# Nanobody design against an AraC/XylS-type helix-turn-helix protein

The target is an HTH araC/xylS-type domain-containing protein from a Verrucomicrobiota bacterium, and the sequence used here may be just one domain of it. The binder is a 121-residue nanobody.

Target sequence: MFKKATGISFIDYLSRARVEKSQTLLLNPNSRISEAAFASGFHSMTNFNRAFRRIVGRSPTQFRELLPKLRRSGRNGQ

Starting nanobody: QVQLVESGGGLVQAGGSLRLSCAASGYTSSIYLMGWFRQAPGKEREGVAAMILRTDFPLYADSVKGRFTISRDKGKNTVYLQMDSLKPEDTATYYCAALLNSDIFTDDFHWGQGTQVTVSS

The predicted pose of the binder on its target:
Amino acid sequence: MFKKATGISFIDYLSRARVEKSQTLLLNPNSRISEAAFASGFHSMTNFNRAFRRIVGRSPTQFRELLPKLRRSGRNGQ
Amino acid sequence: QVQLVESGGGLVQAGGSLRLSCAASGYTSSIYLMGWFRQAPGKEREGVAAMILRTDFPLYADSVKGRFTISRDKGKNTVYLQMDSLKPEDTATYYCAALLNSDIFTDDFHWGQGTQVTVSS
């Protein structure tokens, strides 16, 4: 019997911390997704995209596409 | 189907506080995001705050940052909106909203019935 799987492996813990940071960086509409991935500590877009989808439940692109709907531009023409 | 029930609205003076609650029931394991929108008479419905449930990641409209806080109970499908430093401009009907995982390409929200928040000067 292997040890119980309730603990997070070192690699999974690191991936979660990096994805959490990337969500914050992706709030900036002027940032590129690749720049957010690298600034978060990923060295591969393949690994970033896979980890982001697994942890967040949407791709980085899909996450970004949701933000305008939640922010609704309510410019008061002043 | 998911059902959303809001509570906690009311009348409050400017500078006051209110706490909204939204309880989800039904097929809740499919909920990706829960949050709050508001609509004042004659205005478009606008997003206020939302939370991605898988990561507890909060999102806020610029107009409420620093004044409103979204939170959730662990292990429950209930989200809260703590509204502090309320202004007359915050007067609106507040709707709980949920986005399901299955709605990923349509972004079709499921809506609660709404609760009125009125902020008097």
């Amino acid at each position: 019997m292997f040890k119980k799987a309730t603990g997070i492996s070192f690699i999974d813990y690191l991936s979660r911390a990096r994805v959490e940071k990337s969500q914050t960086l992706l709030l900036n509409p002027n940032s590129r997704i690749s720049e957010a991935a690298f600034a978060s500590g990923f060295h591969s877009m393949t690994n970033f995209n896979r980890a982001f989808r697994r942890i967040v439940g949407r791709s980085p692109t899909q996450f970004r596409e949701l933000l305008p709907k939640l922010r609704r531009s309510g410019r008061n023409g002043q | 189907q998911v059902q959303l029930v809001e509570s906690g609205g009311g009348l409050v003076q400017a500078g006051g506080s209110l706490r909204l609650s939204c309880a989800a029931s039904g097929y809740t394991s499919s909920i990706y995001l829960m949050g709050w929108f508001r609509q004042a008479p004659g205005k478009e419905r606008e997003g206020v705050a939302a939370m991605i449930l898988r990561t507890d990641f909060p999102l806020y409209a610029d107009s409420v940052k620093g004044r409103f806080t979204i939170s959730r109970d662990k292990g429950k499908n209930t989200v809260y909106l703590q509204m502090d430093s309320l202004k007359p401009e915050d007067t609106a009907t507040y709707y709980c909203a949920a986005l399901l995982n299955s709605d990923i390409f349509t972004d079709d929200f499921h809506w609660g019935q709404g609760t009125q928040v009125t902020v008097s000067s």

The site is mostly helical. It takes in target Gln23, Thr24 and Leu27, the stretch from Arg54 to Arg58 where a helix gives way to a loop, and residues between Gln62 and Ser73. Numbering is sequential along each chain and follows no antibody scheme.

All structures and outcomes are computed, not measured, and come from comparing predicted interfaces. Each variant is made from the running best, initially the starting nanobody, and ranked against it. Substitutions are always in the binder.

## 1. Leu59Ser

Leu59 in CDR2 rests against target Leu67 and Leu70. With serine there, the variant ranks far lower and has no reliably predicted binding pose. A small polar side chain probably leaves the two target leucines without a hydrophobic partner.

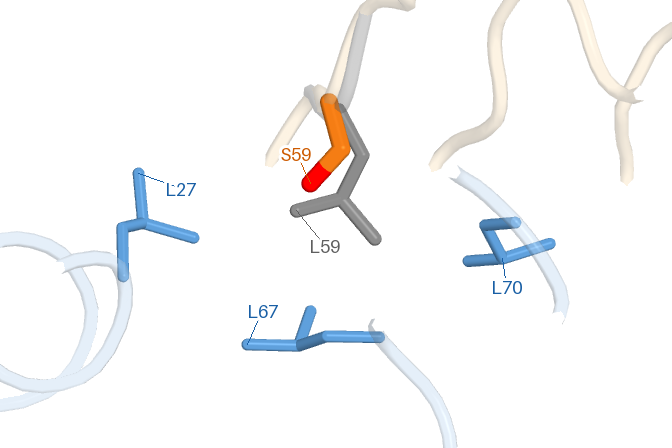
Leu59Ser overlaid on the earlier pose near target Leu27, Leu67 and Leu70, with the old side chain gray, the new one orange and target residues blue. These views use one predicted model apiece and draw its polar contacts as dashes; the description keeps to bonds found in a majority of the models.

## 2. Leu33Asn and Phe57Thr

Leu33 in CDR1 only grazes target Leu66 and Leu70, while Phe57 in CDR2 lies against target Gln23, Thr24, Leu27 and Phe63. The pair ranks far lower, and the complex becomes uncertain. Losing the broad aromatic contact is a plausible cause, though the two substitutions cannot be separated here.

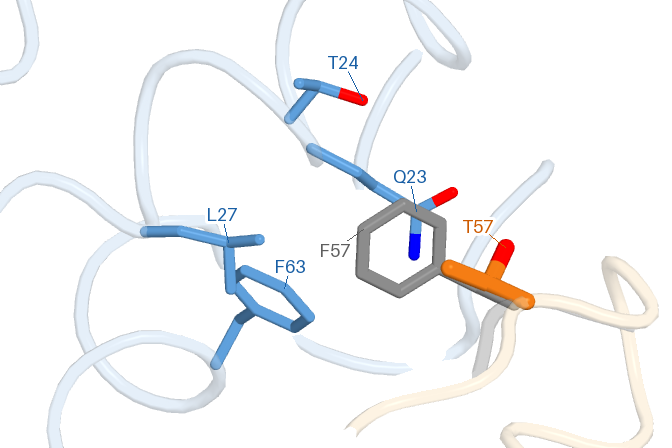
Phe57Thr overlaid on the earlier pose, with target Gln23, Thr24, Leu27 and Phe63.

## 3. Tyr32Ala and Asp107Tyr

Tyr32 in CDR1 contacts target Gly57, Arg58 and Leu66. Asp107 in CDR3 leans on target Lys69 and forms a salt bridge with it. This variant also ranks far lower, with no dependable placement on the target. It removes both an aromatic contact and a charge pair, and either loss could be responsible.

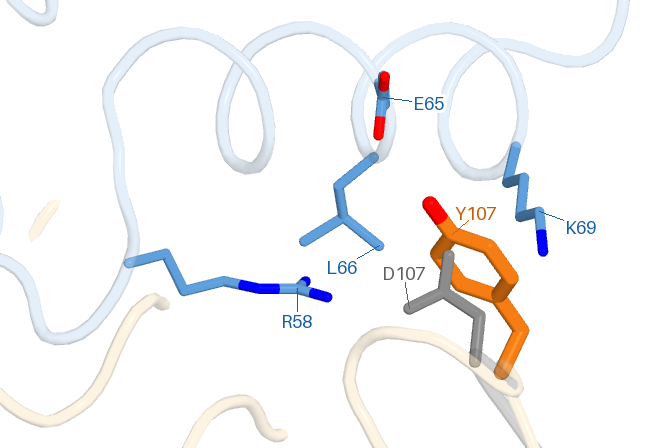
Asp107Tyr overlaid on the earlier pose, with target Arg58, Glu65, Leu66 and Lys69.

## 4. Asp107Ser

Here Asp107, the partner of target Lys69, changes alone. The result ranks far lower, and the prediction no longer settles on a pose. Serine, like tyrosine, is uncharged, which suggests that the starting interface relies on the salt bridge.

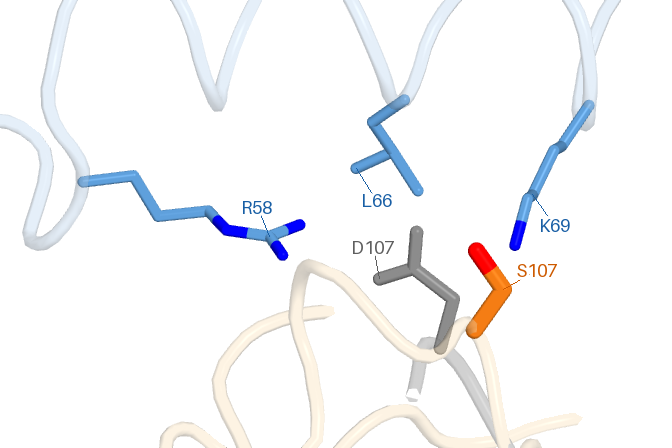
Asp107Ser overlaid on the earlier pose, with target Arg58, Leu66 and Lys69.

## 5. Phe57Gln

Glutamine replaces the ring that touches target Gln23, Thr24, Leu27 and Phe63. The variant ranks far lower and cannot be placed with confidence. A flexible, polar side chain is probably a poor match for the nonpolar surface of target Leu27 and Phe63.

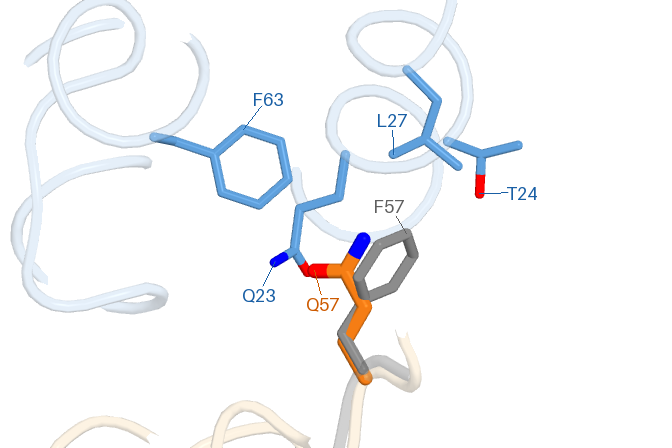
Phe57Gln overlaid on the earlier pose, with target Gln23, Thr24, Leu27 and Phe63.

## 6. Leu99Met

Leu99 in CDR3 makes only slight contact with target Arg58 and Leu66. The methionine variant ranks higher and becomes the running best.

Met99 itself has no persistent contact with the target. Elsewhere, binder Arg45 now meets target Ser73, binder Ile52 meets target Leu66 and binder Trp111 meets target Gly74, while binder Leu59 leaves target Leu67. The benefit may be indirect, through the seating of CDR3, but the contacts do not establish this.

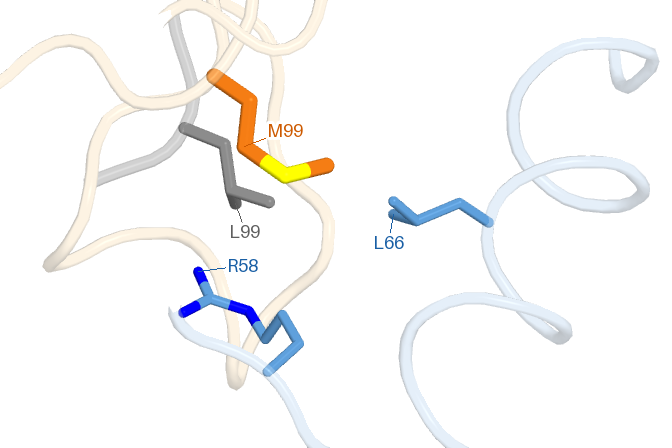
Leu99Met with target Arg58 and Leu66.

## 7. Phe57Asn

Phe57, still lying on target Gln23, Thr24, Leu27 and Phe63, becomes asparagine. The design ranks far lower, with no trustworthy pose. Threonine, glutamine and asparagine are all smaller and more polar than phenylalanine, so this patch appears to need a large hydrophobic group.

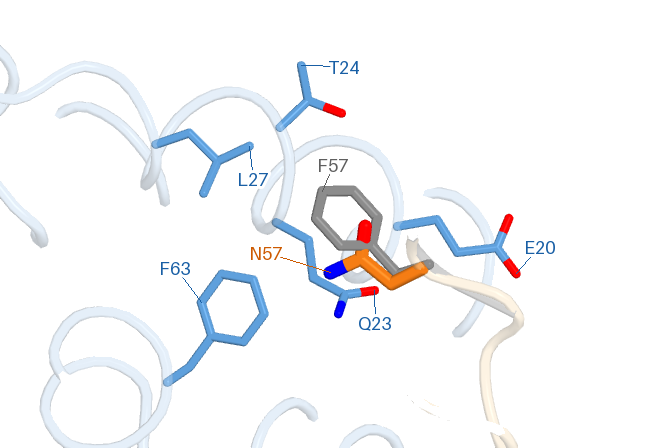
Phe57Asn overlaid on the earlier pose, with target Glu20, Gln23, Thr24, Leu27 and Phe63.

## 8. Tyr32Gln and Ala50Leu

In the running best, Tyr32 hydrogen-bonds to the backbone of target Val56 and lies against target Arg58. Ala50 in CDR2 touches target Leu70. Together the substitutions rank far higher, and both are carried forward.

Gln32 and Leu50 keep those same partners, but the pose shifts. Binder Gly47 gains a backbone-to-backbone hydrogen bond with target Lys69, and binder Arg54 reaches target Val56. Contact with target Ser73 passes from binder Glu44 and Arg45, which lose their hydrogen bonds to it, to binder Glu46. Leucine may fill the space beside target Leu70 better, though this variant alone cannot assign the credit.

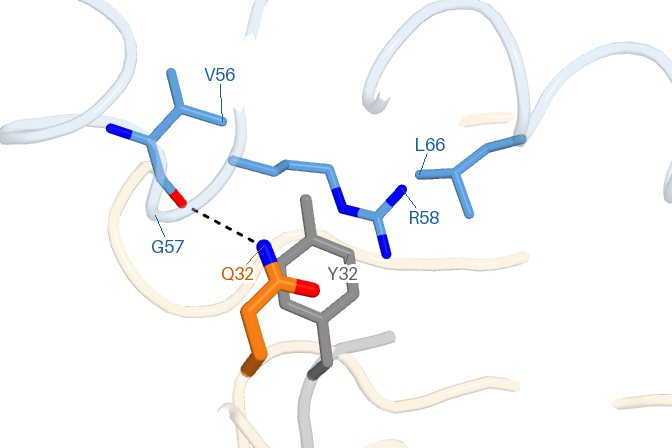
Tyr32Gln with target Val56, Gly57, Arg58 and Leu66.

## 9. Leu50Ala

Leu50, which sits against target Leu70, returns to alanine while Gln32 stays. The reversion ranks far lower and loses its well-defined pose. Gln32 without Leu50 therefore does not deliver the previous gain, and the hydrophobic bulk of leucine is likely to matter in this background.

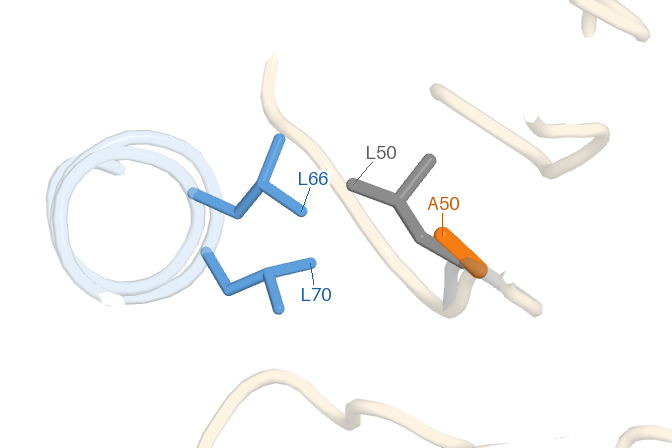
Leu50Ala overlaid on the earlier pose, with target Leu66 and Leu70.

## 10. Ile104Leu and Asp108Ser

Both positions are in CDR3. Ile104 contacts target Arg58 and Gln62, and Asp108 has no lasting target contact. The double substitution ranks far lower, leaving the binding mode unresolved. Isoleucine's branching or a role for aspartate in shaping the loop could matter, but neither is tested alone.

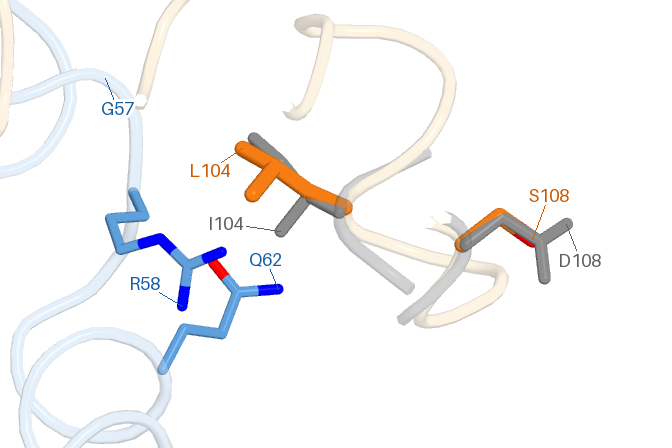
Ile104Leu and Asp108Ser overlaid on the earlier pose, with target Gly57, Arg58 and Gln62.

## 11. Gln32Trp

Gln32 hydrogen-bonds to the backbone of target Val56 and touches target Arg58. Tryptophan ranks higher, making this variant the running best.

Trp32 keeps both interactions and adds target Leu66. Binder Leu50 also reaches that leucine, binder Leu59 gains target Leu27, and the backbone of binder Leu100 hydrogen-bonds to target Arg58. Contacts from binder Arg54 to target Val56 and from binder Ala61 to target Leu70 disappear. Tryptophan probably suits the position because it can donate a hydrogen bond, as tyrosine and glutamine can, while covering more surface.

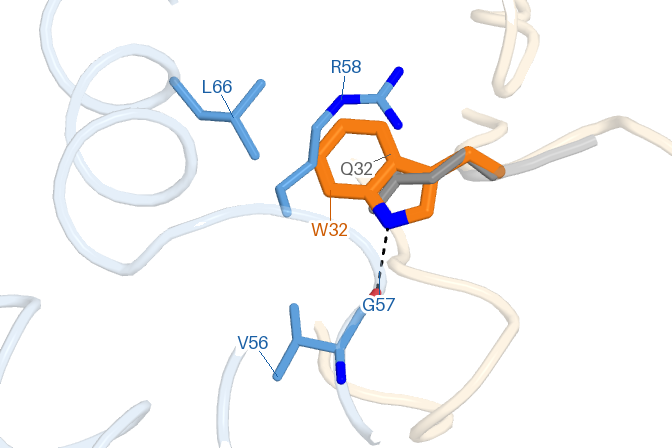
Gln32Trp with target Val56, Gly57, Arg58 and Leu66.

## 12. Thr55Val

Thr55 in CDR2 hydrogen-bonds to target Gln23 and nestles against it and target Ile55 and Val56. Valine here ranks far lower, and no convincing complex is predicted. The two side chains are nearly the same shape, so the missing hydroxyl and its hydrogen bond are the likely cause.

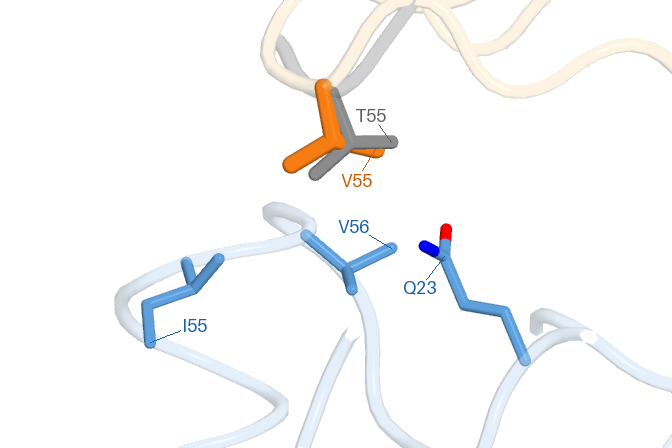
Thr55Val overlaid on the earlier pose, with target Gln23, Ile55 and Val56.

## 13. Ile52Met

Ile52 in CDR2 presses against target Phe63. Changing it to methionine gives a design that ranks far lower and has an uncertain pose. Both residues are hydrophobic, so shape is the more likely issue: the longer, unbranched side chain may not fit this space.

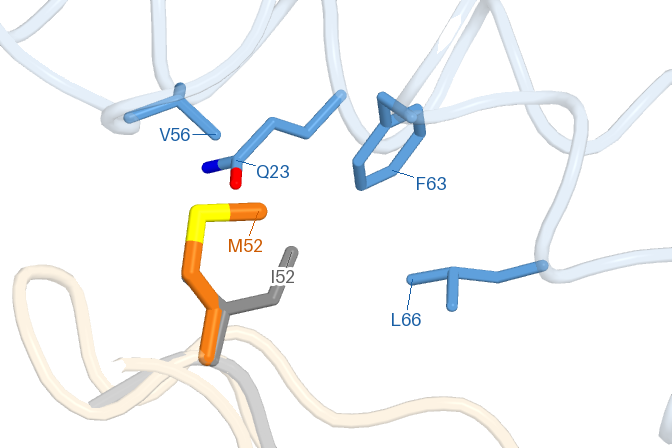
Ile52Met overlaid on the earlier pose, with target Gln23, Val56, Phe63 and Leu66.

## 14. Leu59Val

Leu59 now spans target Leu27, Leu66 and Leu70. The valine variant ranks lower. Val59 keeps target Leu27 and Leu70 but loses Leu66, and a new contact between binder Thr55 and target Glu20 does not compensate. Taken with the larger drop for serine in the starting design, this suggests that both hydrophobicity and reach count here.

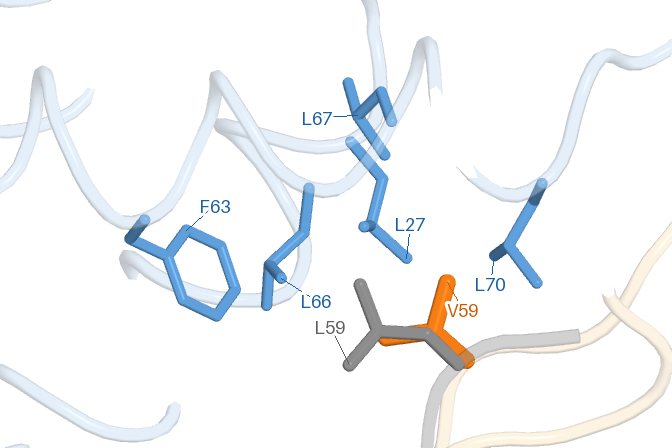
Leu59Val with target Leu27, Phe63, Leu66, Leu67 and Leu70.

## 15. Arg54Gln

Binder Arg54 in CDR2 hydrogen-bonds to the backbone of target Arg54 and touches target Gly57. With glutamine, the design ranks lower. Both contacts are lost, and the backbone of Gln54 bonds to target Arg16 instead. Arginine's length and positive charge may suit the exposed carbonyls at the end of the target helix.

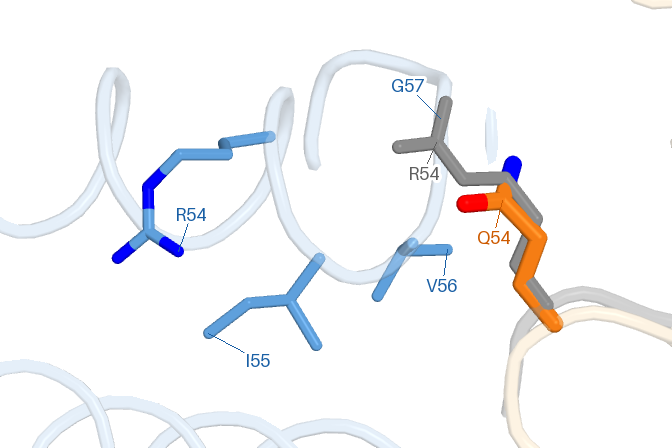
Binder Arg54Gln with target Arg54, Ile55, Val56 and Gly57.

## 16. Ile52Val

Ile52, the neighbor of target Phe63, is shortened by one carbon. The variant ranks about level with the running best, which stays unchanged. Val52 still touches target Phe63. Valine shares isoleucine's branching near the backbone, which may be why it is tolerated where methionine is not.

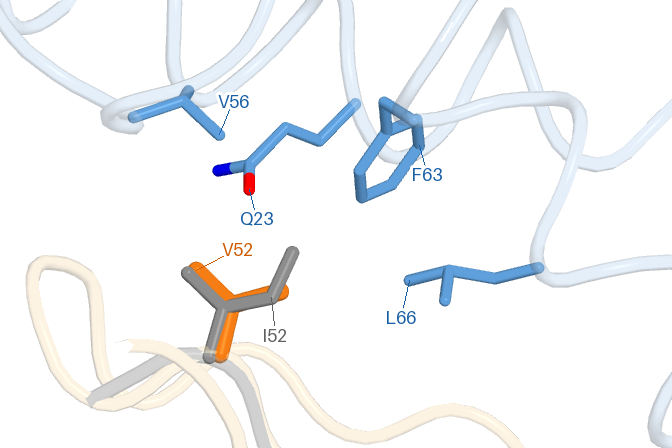
Ile52Val with target Gln23, Val56, Phe63 and Leu66.

## The resulting design

The best design overall is variant 11, which differs from the start by Tyr32Trp, Ala50Leu and Leu99Met. It ranks far higher than the starting nanobody, and its interface is predicted with confidence.

Final nanobody: QVQLVESGGGLVQAGGSLRLSCAASGYTSSIWLMGWFRQAPGKEREGVALMILRTDFPLYADSVKGRFTISRDKGKNTVYLQMDSLKPEDTATYYCAAMLNSDIFTDDFHWGQGTQVTVSS

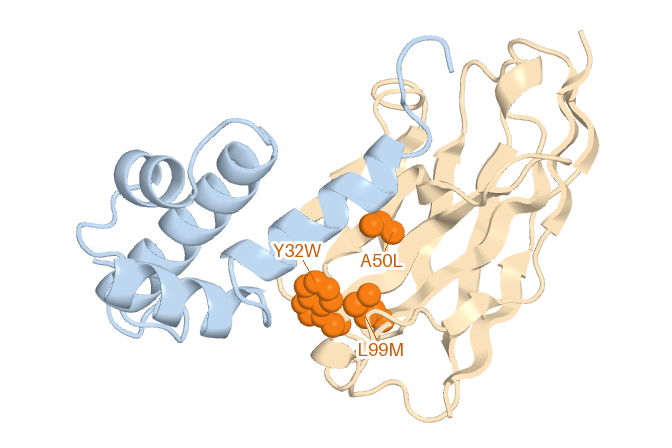
The final complex, with the target pale blue, the binder pale orange and side chains that differ from the start as orange spheres.

## What this target wants from a binder

The predictions favor hydrophobic cover for target Leu27, Phe63, Leu66 and Leu70. On the binder, that means a large ring such as phenylalanine at 57, leucines at 50 and 59, and a compact branched residue, isoleucine or valine, at 52.

Around this patch they favor specific hydrogen bonds: binder Thr55 to target Gln23, binder Arg54 to the backbone of target Arg54, and binder Trp32 to the backbone of target Val56, with its ring against target Arg58 and Leu66. Met99 helps without a steady contact of its own. Asp107 matters in the starting design, although in the final complex target Lys69 is met by binder Phe37, Phe109 and the Gly47 backbone instead.

The substitutions predicted to be worth avoiding are smaller or polar residues at 57 and 59, alanine at 50 alongside Gln32, methionine at 52, glutamine at 54 and loss of the hydroxyl at 55. Ile104 and Asp108 are best left alone, although they are only tested together.